A tyrosine on a β-strand, surrounded by leucine, isoleucine and phenylalanine side chains, marks the site that a nanobody is modeled to cover on a bacterial fructose-bisphosphatase. A loop rich in arginine and lysine borders this greasy surface.

Target sequence: MDGSSNIDANVSIGTLFGIYRRKTISTGECTPSDVLQPAKSLVAAGYIVYGSSTMLVYTTGQGVHGFTLDPSVGEFLLSHEEIEIPKRGSIYSCNEANFPLWSEGVRRYVADFKAKPERQAKSRYIGSLVADFHRTLLYGGIFLYPRDKRYPTGKLRLLYEAGPLSFLAQQAGGRGSDGVKPIVDIVPDKVHQRTSLFIGSEEDILEAEDYIKRFGDSL

Starting nanobody: QVQLVESGGGLVQAGGSLRLSCAASGYTGSIFFNGWYRQAPGKERELVAGIIVIVGTTYYADSVKGRFTISRDNAKNTVYLQMNSLKPEDTAVYYCAALVISSEVNLYWGQGTQVTVSS

The structures are computed, not measured, so every effect on binding should be read as a prediction. Numbering is sequential along each chain, not by an antibody scheme. All changes are to the binder, and each step is compared with the current lead, the best design so far.

## Step 1: Phe32Val, Val55Ile

Phe32 in CDR1 rests on target Phe17, Leu56 and Tyr58, while Val55 in CDR2 grazes target Tyr58 and Phe67. The pair is computed to be strongly unfavorable. No reliable pose emerges, perhaps because valine cannot fill the ring's space.

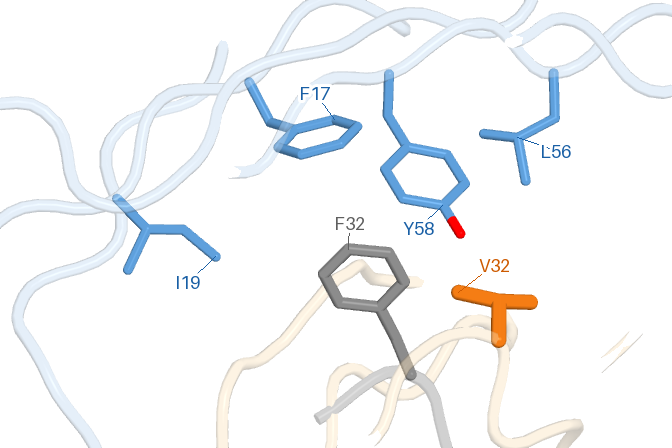
Phe32Val beside target Phe17, Ile19, Leu56 and Tyr58, with the old side chain gray, the new one orange and the target blue. Only one of the repeated predictions is pictured each time, with dashes for its possible hydrogen bonds; the text goes by what most predictions agree on, which may be fewer bonds.

## Step 2: Phe32Tyr, Val105Ile

The same ring gains a hydroxyl, and CDR3's Val105, against target Thr15 and Phe17, gains a carbon. This too is computed to be strongly unfavorable, leaving the binder's placement uncertain. Either addition could crowd target Phe17.

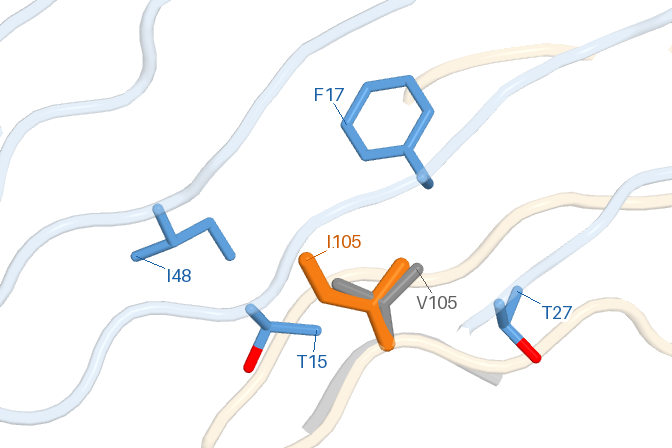
Val105Ile, overlaid on the earlier pose, near target Thr15, Phe17, Thr27 and Ile48.

## Step 3: Ser30Ile, Val55Gly, Thr57Ser, Ser103Gln

Ser30 in CDR1 and Thr57 in CDR2 lack steady contacts, Val55 is peripheral, and Ser103 in CDR3 makes a backbone hydrogen bond to target Tyr50. The set is computed to be favorable and becomes the current lead.

In a shifted pose, Ile30 meets target Phe76, and binder Ile54 gains a backbone hydrogen bond to target Tyr58. Gly55, Ser57 and Gln103 touch only lightly, and binder Glu44 loses its salt bridge to target Lys23. The added nonpolar contact may help, but no change is isolated.

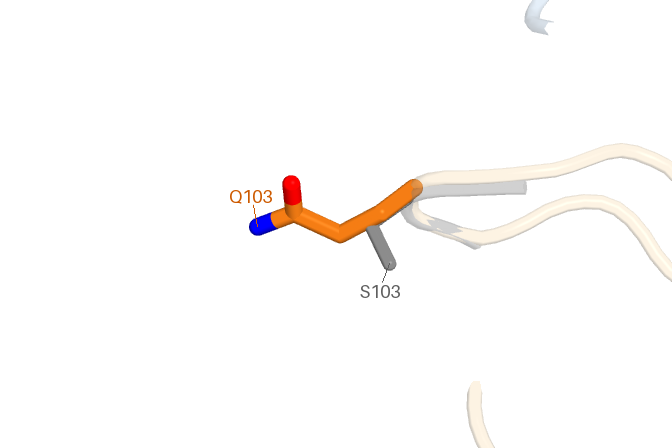
Ser103Gln, with the old binder overlaid on the new pose.

## Step 4: Ile101Leu, Gln103Arg, Val105Ala, Leu107Arg

In CDR3, Ile101 contacts target Ile48, Gln103 skims target Thr15, Val105 covers target Ser12, Gly14, Thr15 and Phe17, and Leu107 meets target Ala9 and Asn10. Replacing all four is computed to be highly unfavorable. No dependable complex results, plausibly because nonpolar packing gives way to positive charge near a basic loop.

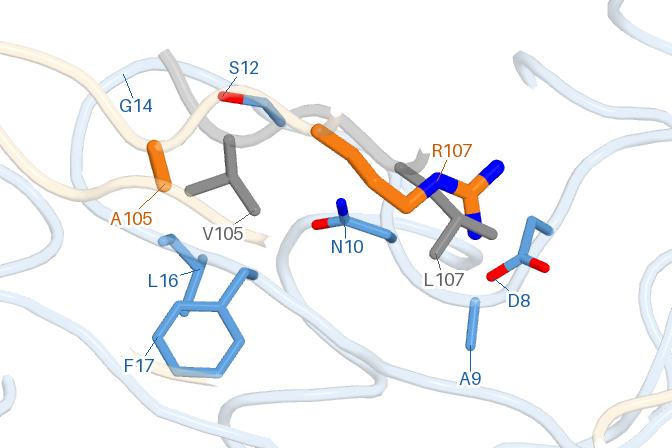
Val105Ala and Leu107Arg near target Ala9, Asn10, Ser12, Gly14 and Phe17.

## Step 5: Val53Leu, Gly56Ser

Neither original CDR2 residue touches the target steadily. The pair is computed to be strongly favorable and is carried forward. The new residues also lack steady contacts, but the pose shifts: binder Glu44 forms a salt bridge with target Arg22, and binder Ile54 reaches target Leu56. An indirect effect on loop shape is possible.

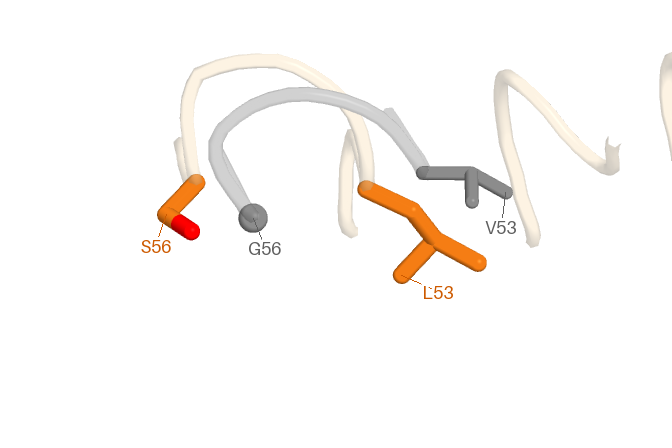
Val53Leu and Gly56Ser, with no target residue near enough to draw.

## Step 6: Ile54Phe, Glu104Met

Ile54 in CDR2 nestles among target Leu56, Phe67 and Phe76, while Glu104 in CDR3 brushes target Thr15 and Tyr50. The result is computed to be unfavorable. Met104 stays peripheral and Phe54 holds no steady contact, although binder Leu53 now meets target Tyr58 and Phe67. The ring may fit poorly in isoleucine's place.

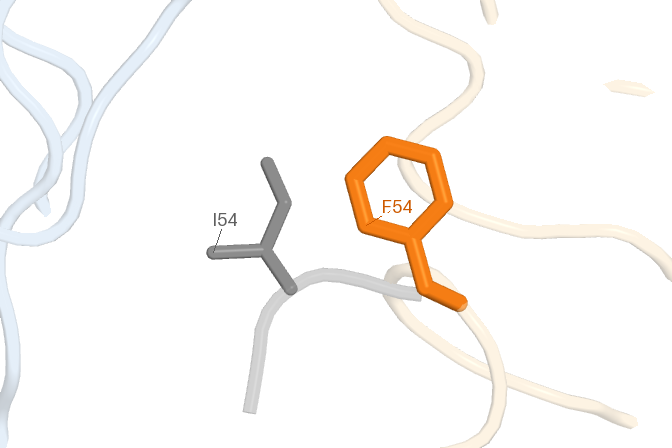
Ile54Phe, with the old binder superimposed on the new pose.

## Step 7: Ile52Leu

Ile52 in CDR2 leans on target Tyr58. Its isomer is computed to be strongly unfavorable, with no trustworthy pose. Since size and hydrophobicity hardly differ, side-chain shape probably matters here.

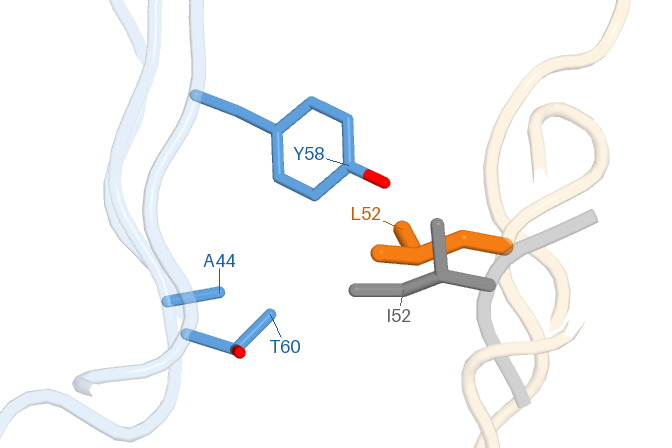
Ile52Leu beside target Ala44, Tyr58 and Thr60.

## Step 8: Phe33Lys, Ile54Glu, Ser57Tyr, Ile101Leu

Phe33 in CDR1 covers target Ile19, Ile54 occupies its nonpolar cluster, Ser57 grazes target Tyr58 and Thr60, and Ile101 contacts target Ile48 and Leu56. Together the changes are computed to be highly unfavorable. The binder has no clear placement, likely reflecting the cost of burying two charges.

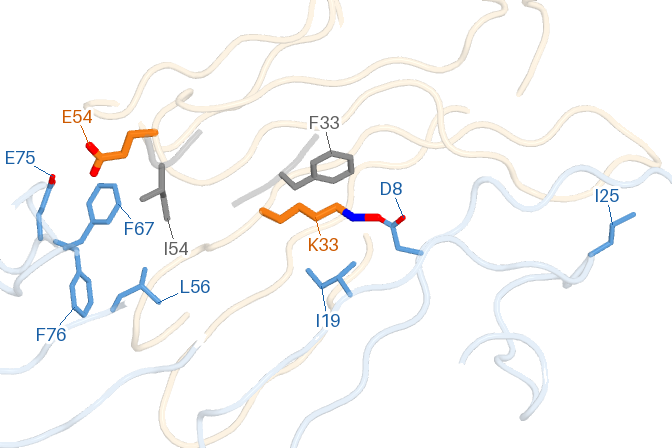
Ile54Glu and Phe33Lys with target Ile19, Ile25, Leu56, Phe67 and Phe76.

## Step 9: Phe32Tyr, Phe33Gly, Ile54Glu, Ile101Leu

The four original side chains span the target's hydrophobic strands, including Phe17, Ile19, Leu56 and Phe67. This combination is computed to be strongly unfavorable and yields no reliable pose. Lost bulk and added polarity could both contribute.

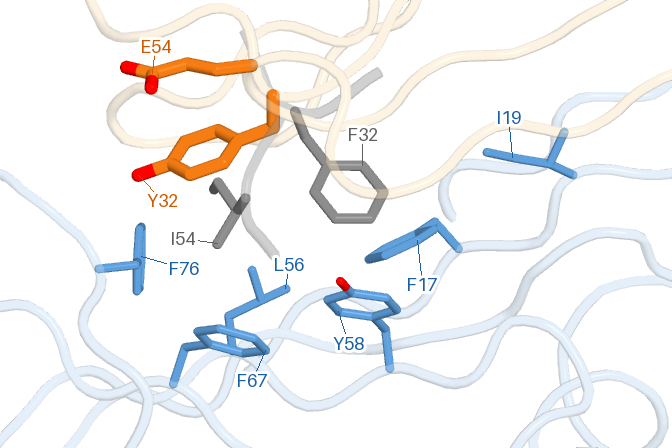
Phe32Tyr and Ile54Glu, overlaid on the earlier pose, near target Phe17, Leu56, Tyr58 and Phe67.

## Step 10: Ile52Phe

A ring replaces the isoleucine resting on target Tyr58. The change is computed to be favorable and joins the current lead. Phe52 keeps that contact and adds target Ile19, Ala44 and Thr60. A flat, longer side chain apparently reaches surface that neither isoleucine nor leucine fits as well.

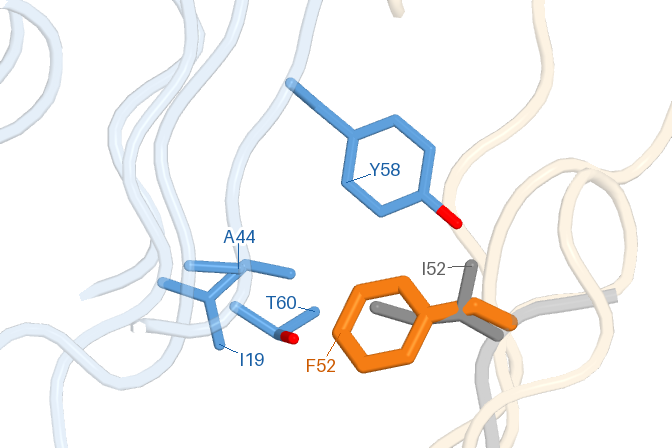
Ile52Phe among target Ile19, Ala44, Tyr58 and Thr60.

## Step 11: Ile54Phe

Ile54, still against target Leu56, Phe67 and Phe76, now changes alone. The effect is computed to be strongly unfavorable. Phe54 retains both aromatic partners but loses target Leu56 and the backbone hydrogen bond to target Tyr58, which also parts from binder Phe52. The extra bulk may push CDR2 off the strand.

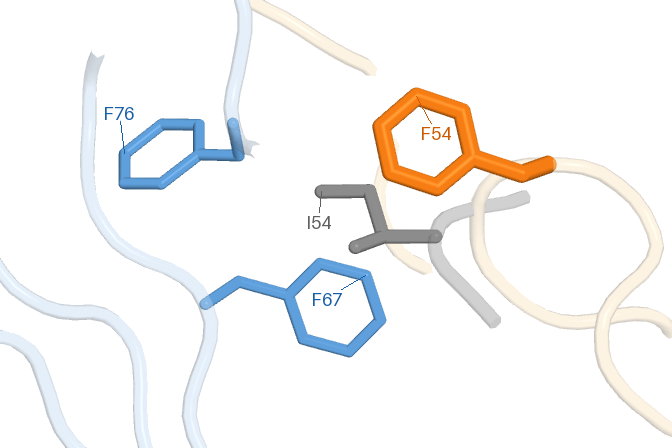
Ile54Phe near target Phe67 and Phe76, with the old binder overlaid on the new pose.

## Step 12: Ser102Asn

Ser102 in CDR3 makes a backbone hydrogen bond to target Tyr50. The swap is computed to be roughly neutral and is not kept. Asn102 has no steady contact, so that bond may be dispensable, or offset by new packing between binder Glu46 and target Arg22.

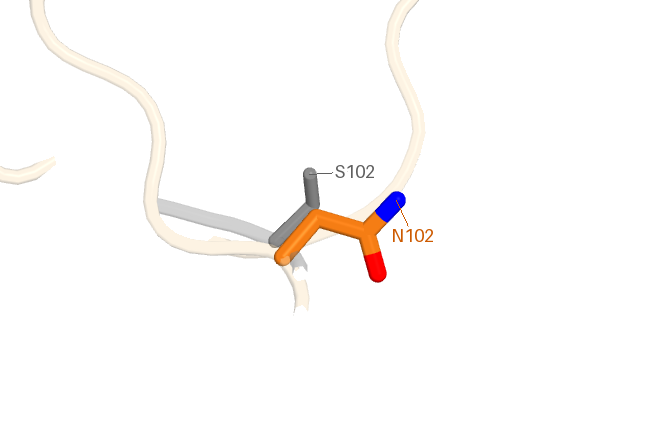
Ser102Asn, with no target residue within drawing range.

## Step 13: Phe33Trp, Phe52Gln, Gly55Arg, Tyr59Phe

Phe33 and Phe52 share target Ile19, Gly55 skims target Tyr58 and Phe67, and CDR2's Tyr59 lies on target Val43. The set is computed to be highly unfavorable, with no settled pose. Polar glutamine in place of the Phe52 ring is one plausible cause among several.

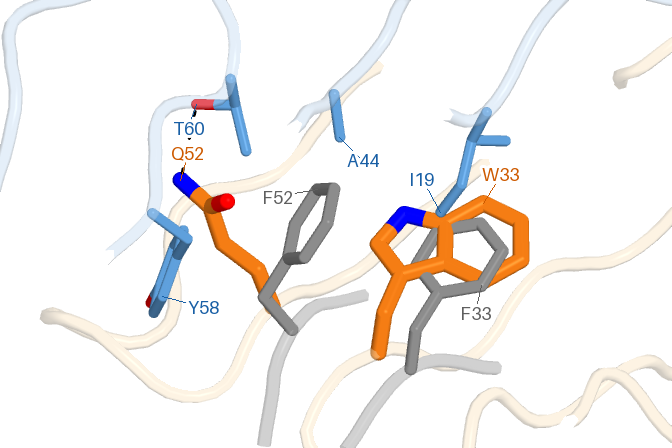
Phe52Gln and Phe33Trp beside target Ile19, Ala44, Tyr58 and Thr60.

## Step 14: Phe52Asp, Gly55Leu

Phe52 bridges target Ile19, Ala44, Tyr58 and Thr60, whereas Gly55 makes only glancing contact. Changing both is computed to be strongly unfavorable, and the complex becomes uncertain. Aspartate would put charge on a largely nonpolar patch, and leucine may restrict the loop.

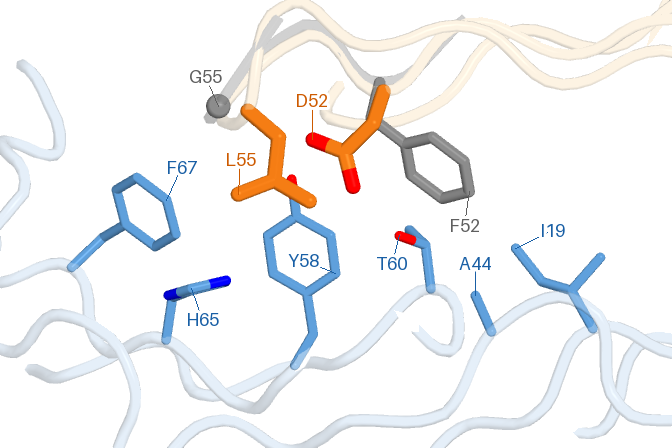
Phe52Asp and Gly55Leu, overlaid on the earlier pose, near target Ile19, Tyr58, Thr60 and Phe67.

## Step 15: Phe32Tyr, Gly55Met, Ser57Phe, Leu107Trp

Phe32 sits against target Tyr58, which Gly55 and Ser57 only brush, and Leu107 contacts target Ile25. Enlarging all four is computed to be highly unfavorable. No dependable pose remains, possibly through crowding.

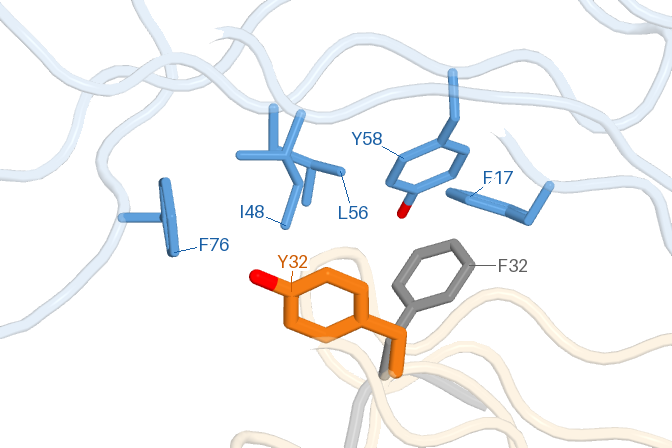
Phe32Tyr among target Phe17, Ile48, Leu56, Tyr58 and Phe76.

## Step 16: Phe32Tyr

The only change is a hydroxyl on the ring between target Phe17, Leu56 and Tyr58. It is computed to be strongly unfavorable, leaving no reliable pose. The hydroxyl probably lacks room or a hydrogen-bond partner, which could also account for steps 2, 9 and 15.

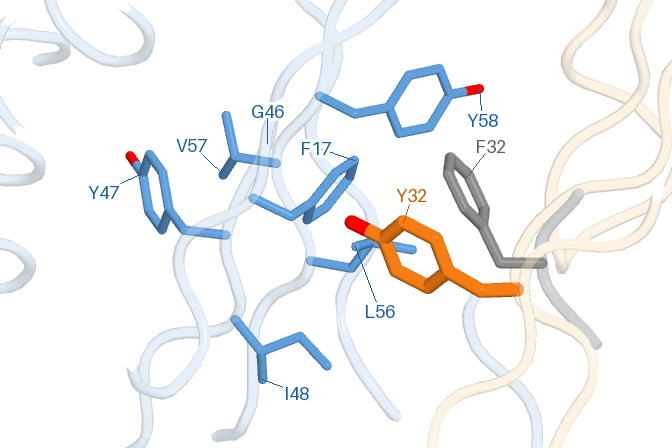
Phe32Tyr with target Phe17, Gly46, Ile48, Leu56 and Tyr58.

## Step 17: Phe33Leu

Phe33 lies over target Ile19. Leucine here is computed to be strongly unfavorable, and the binder cannot be placed with confidence. That lone contact hardly explains so large an effect, so the ring may also support the binder's own loops.

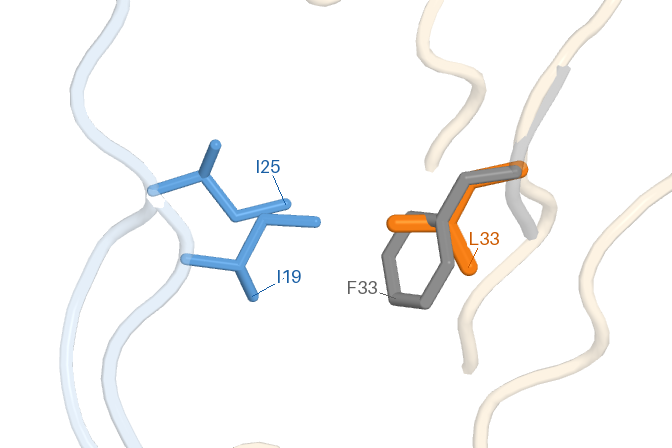
Phe33Leu beside target Ile19 and Ile25.

## The resulting design

The best design combines Ser30Ile, Ile52Phe, Val53Leu, Val55Gly, Gly56Ser, Thr57Ser and Ser103Gln, from steps 3, 5 and 10. Relative to the start, it is computed to be strongly favorable, with a confidently modeled interface.

Final nanobody: QVQLVESGGGLVQAGGSLRLSCAASGYTGIIFFNGWYRQAPGKERELVAGIFLIGSSTYYADSVKGRFTISRDNAKNTVYLQMNSLKPEDTAVYYCAALVISQEVNLYWGQGTQVTVSS

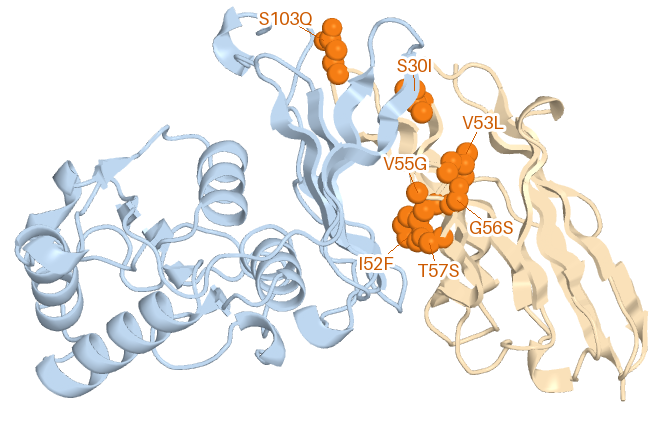
The final complex, with the target pale blue, the binder pale orange and side chains that differ from the start as orange spheres.

The predictions favor closely fitted nonpolar side chains across the target's strands. The binder's core is Phe32 on target Phe17, Leu56 and Tyr58; Phe33 on target Ile19; Phe52 between target Ile19 and Tyr58; and Ile54 among target Leu56, Phe67 and Phe76, with its backbone hydrogen bond intact.

Around this core, binder Ile30 covers target Phe76, binder Ile101 and Val105 cover target Ile48, and binder Leu99 and Leu107 meet target Ile25. The framework engages the basic loop through backbone hydrogen bonds and a salt bridge from binder Glu44 to target Arg22. Binder Leu53 and Ser56 are favored as a pair despite lacking steady contacts.

The predictions argue most clearly against tyrosine at binder position 32, leucine at 33 or 52, and phenylalanine at 54. Charges on the hydrophobic face also look unfavorable, though they appear only alongside other changes. Hydrophobicity alone appears insufficient: each core position favors a particular shape.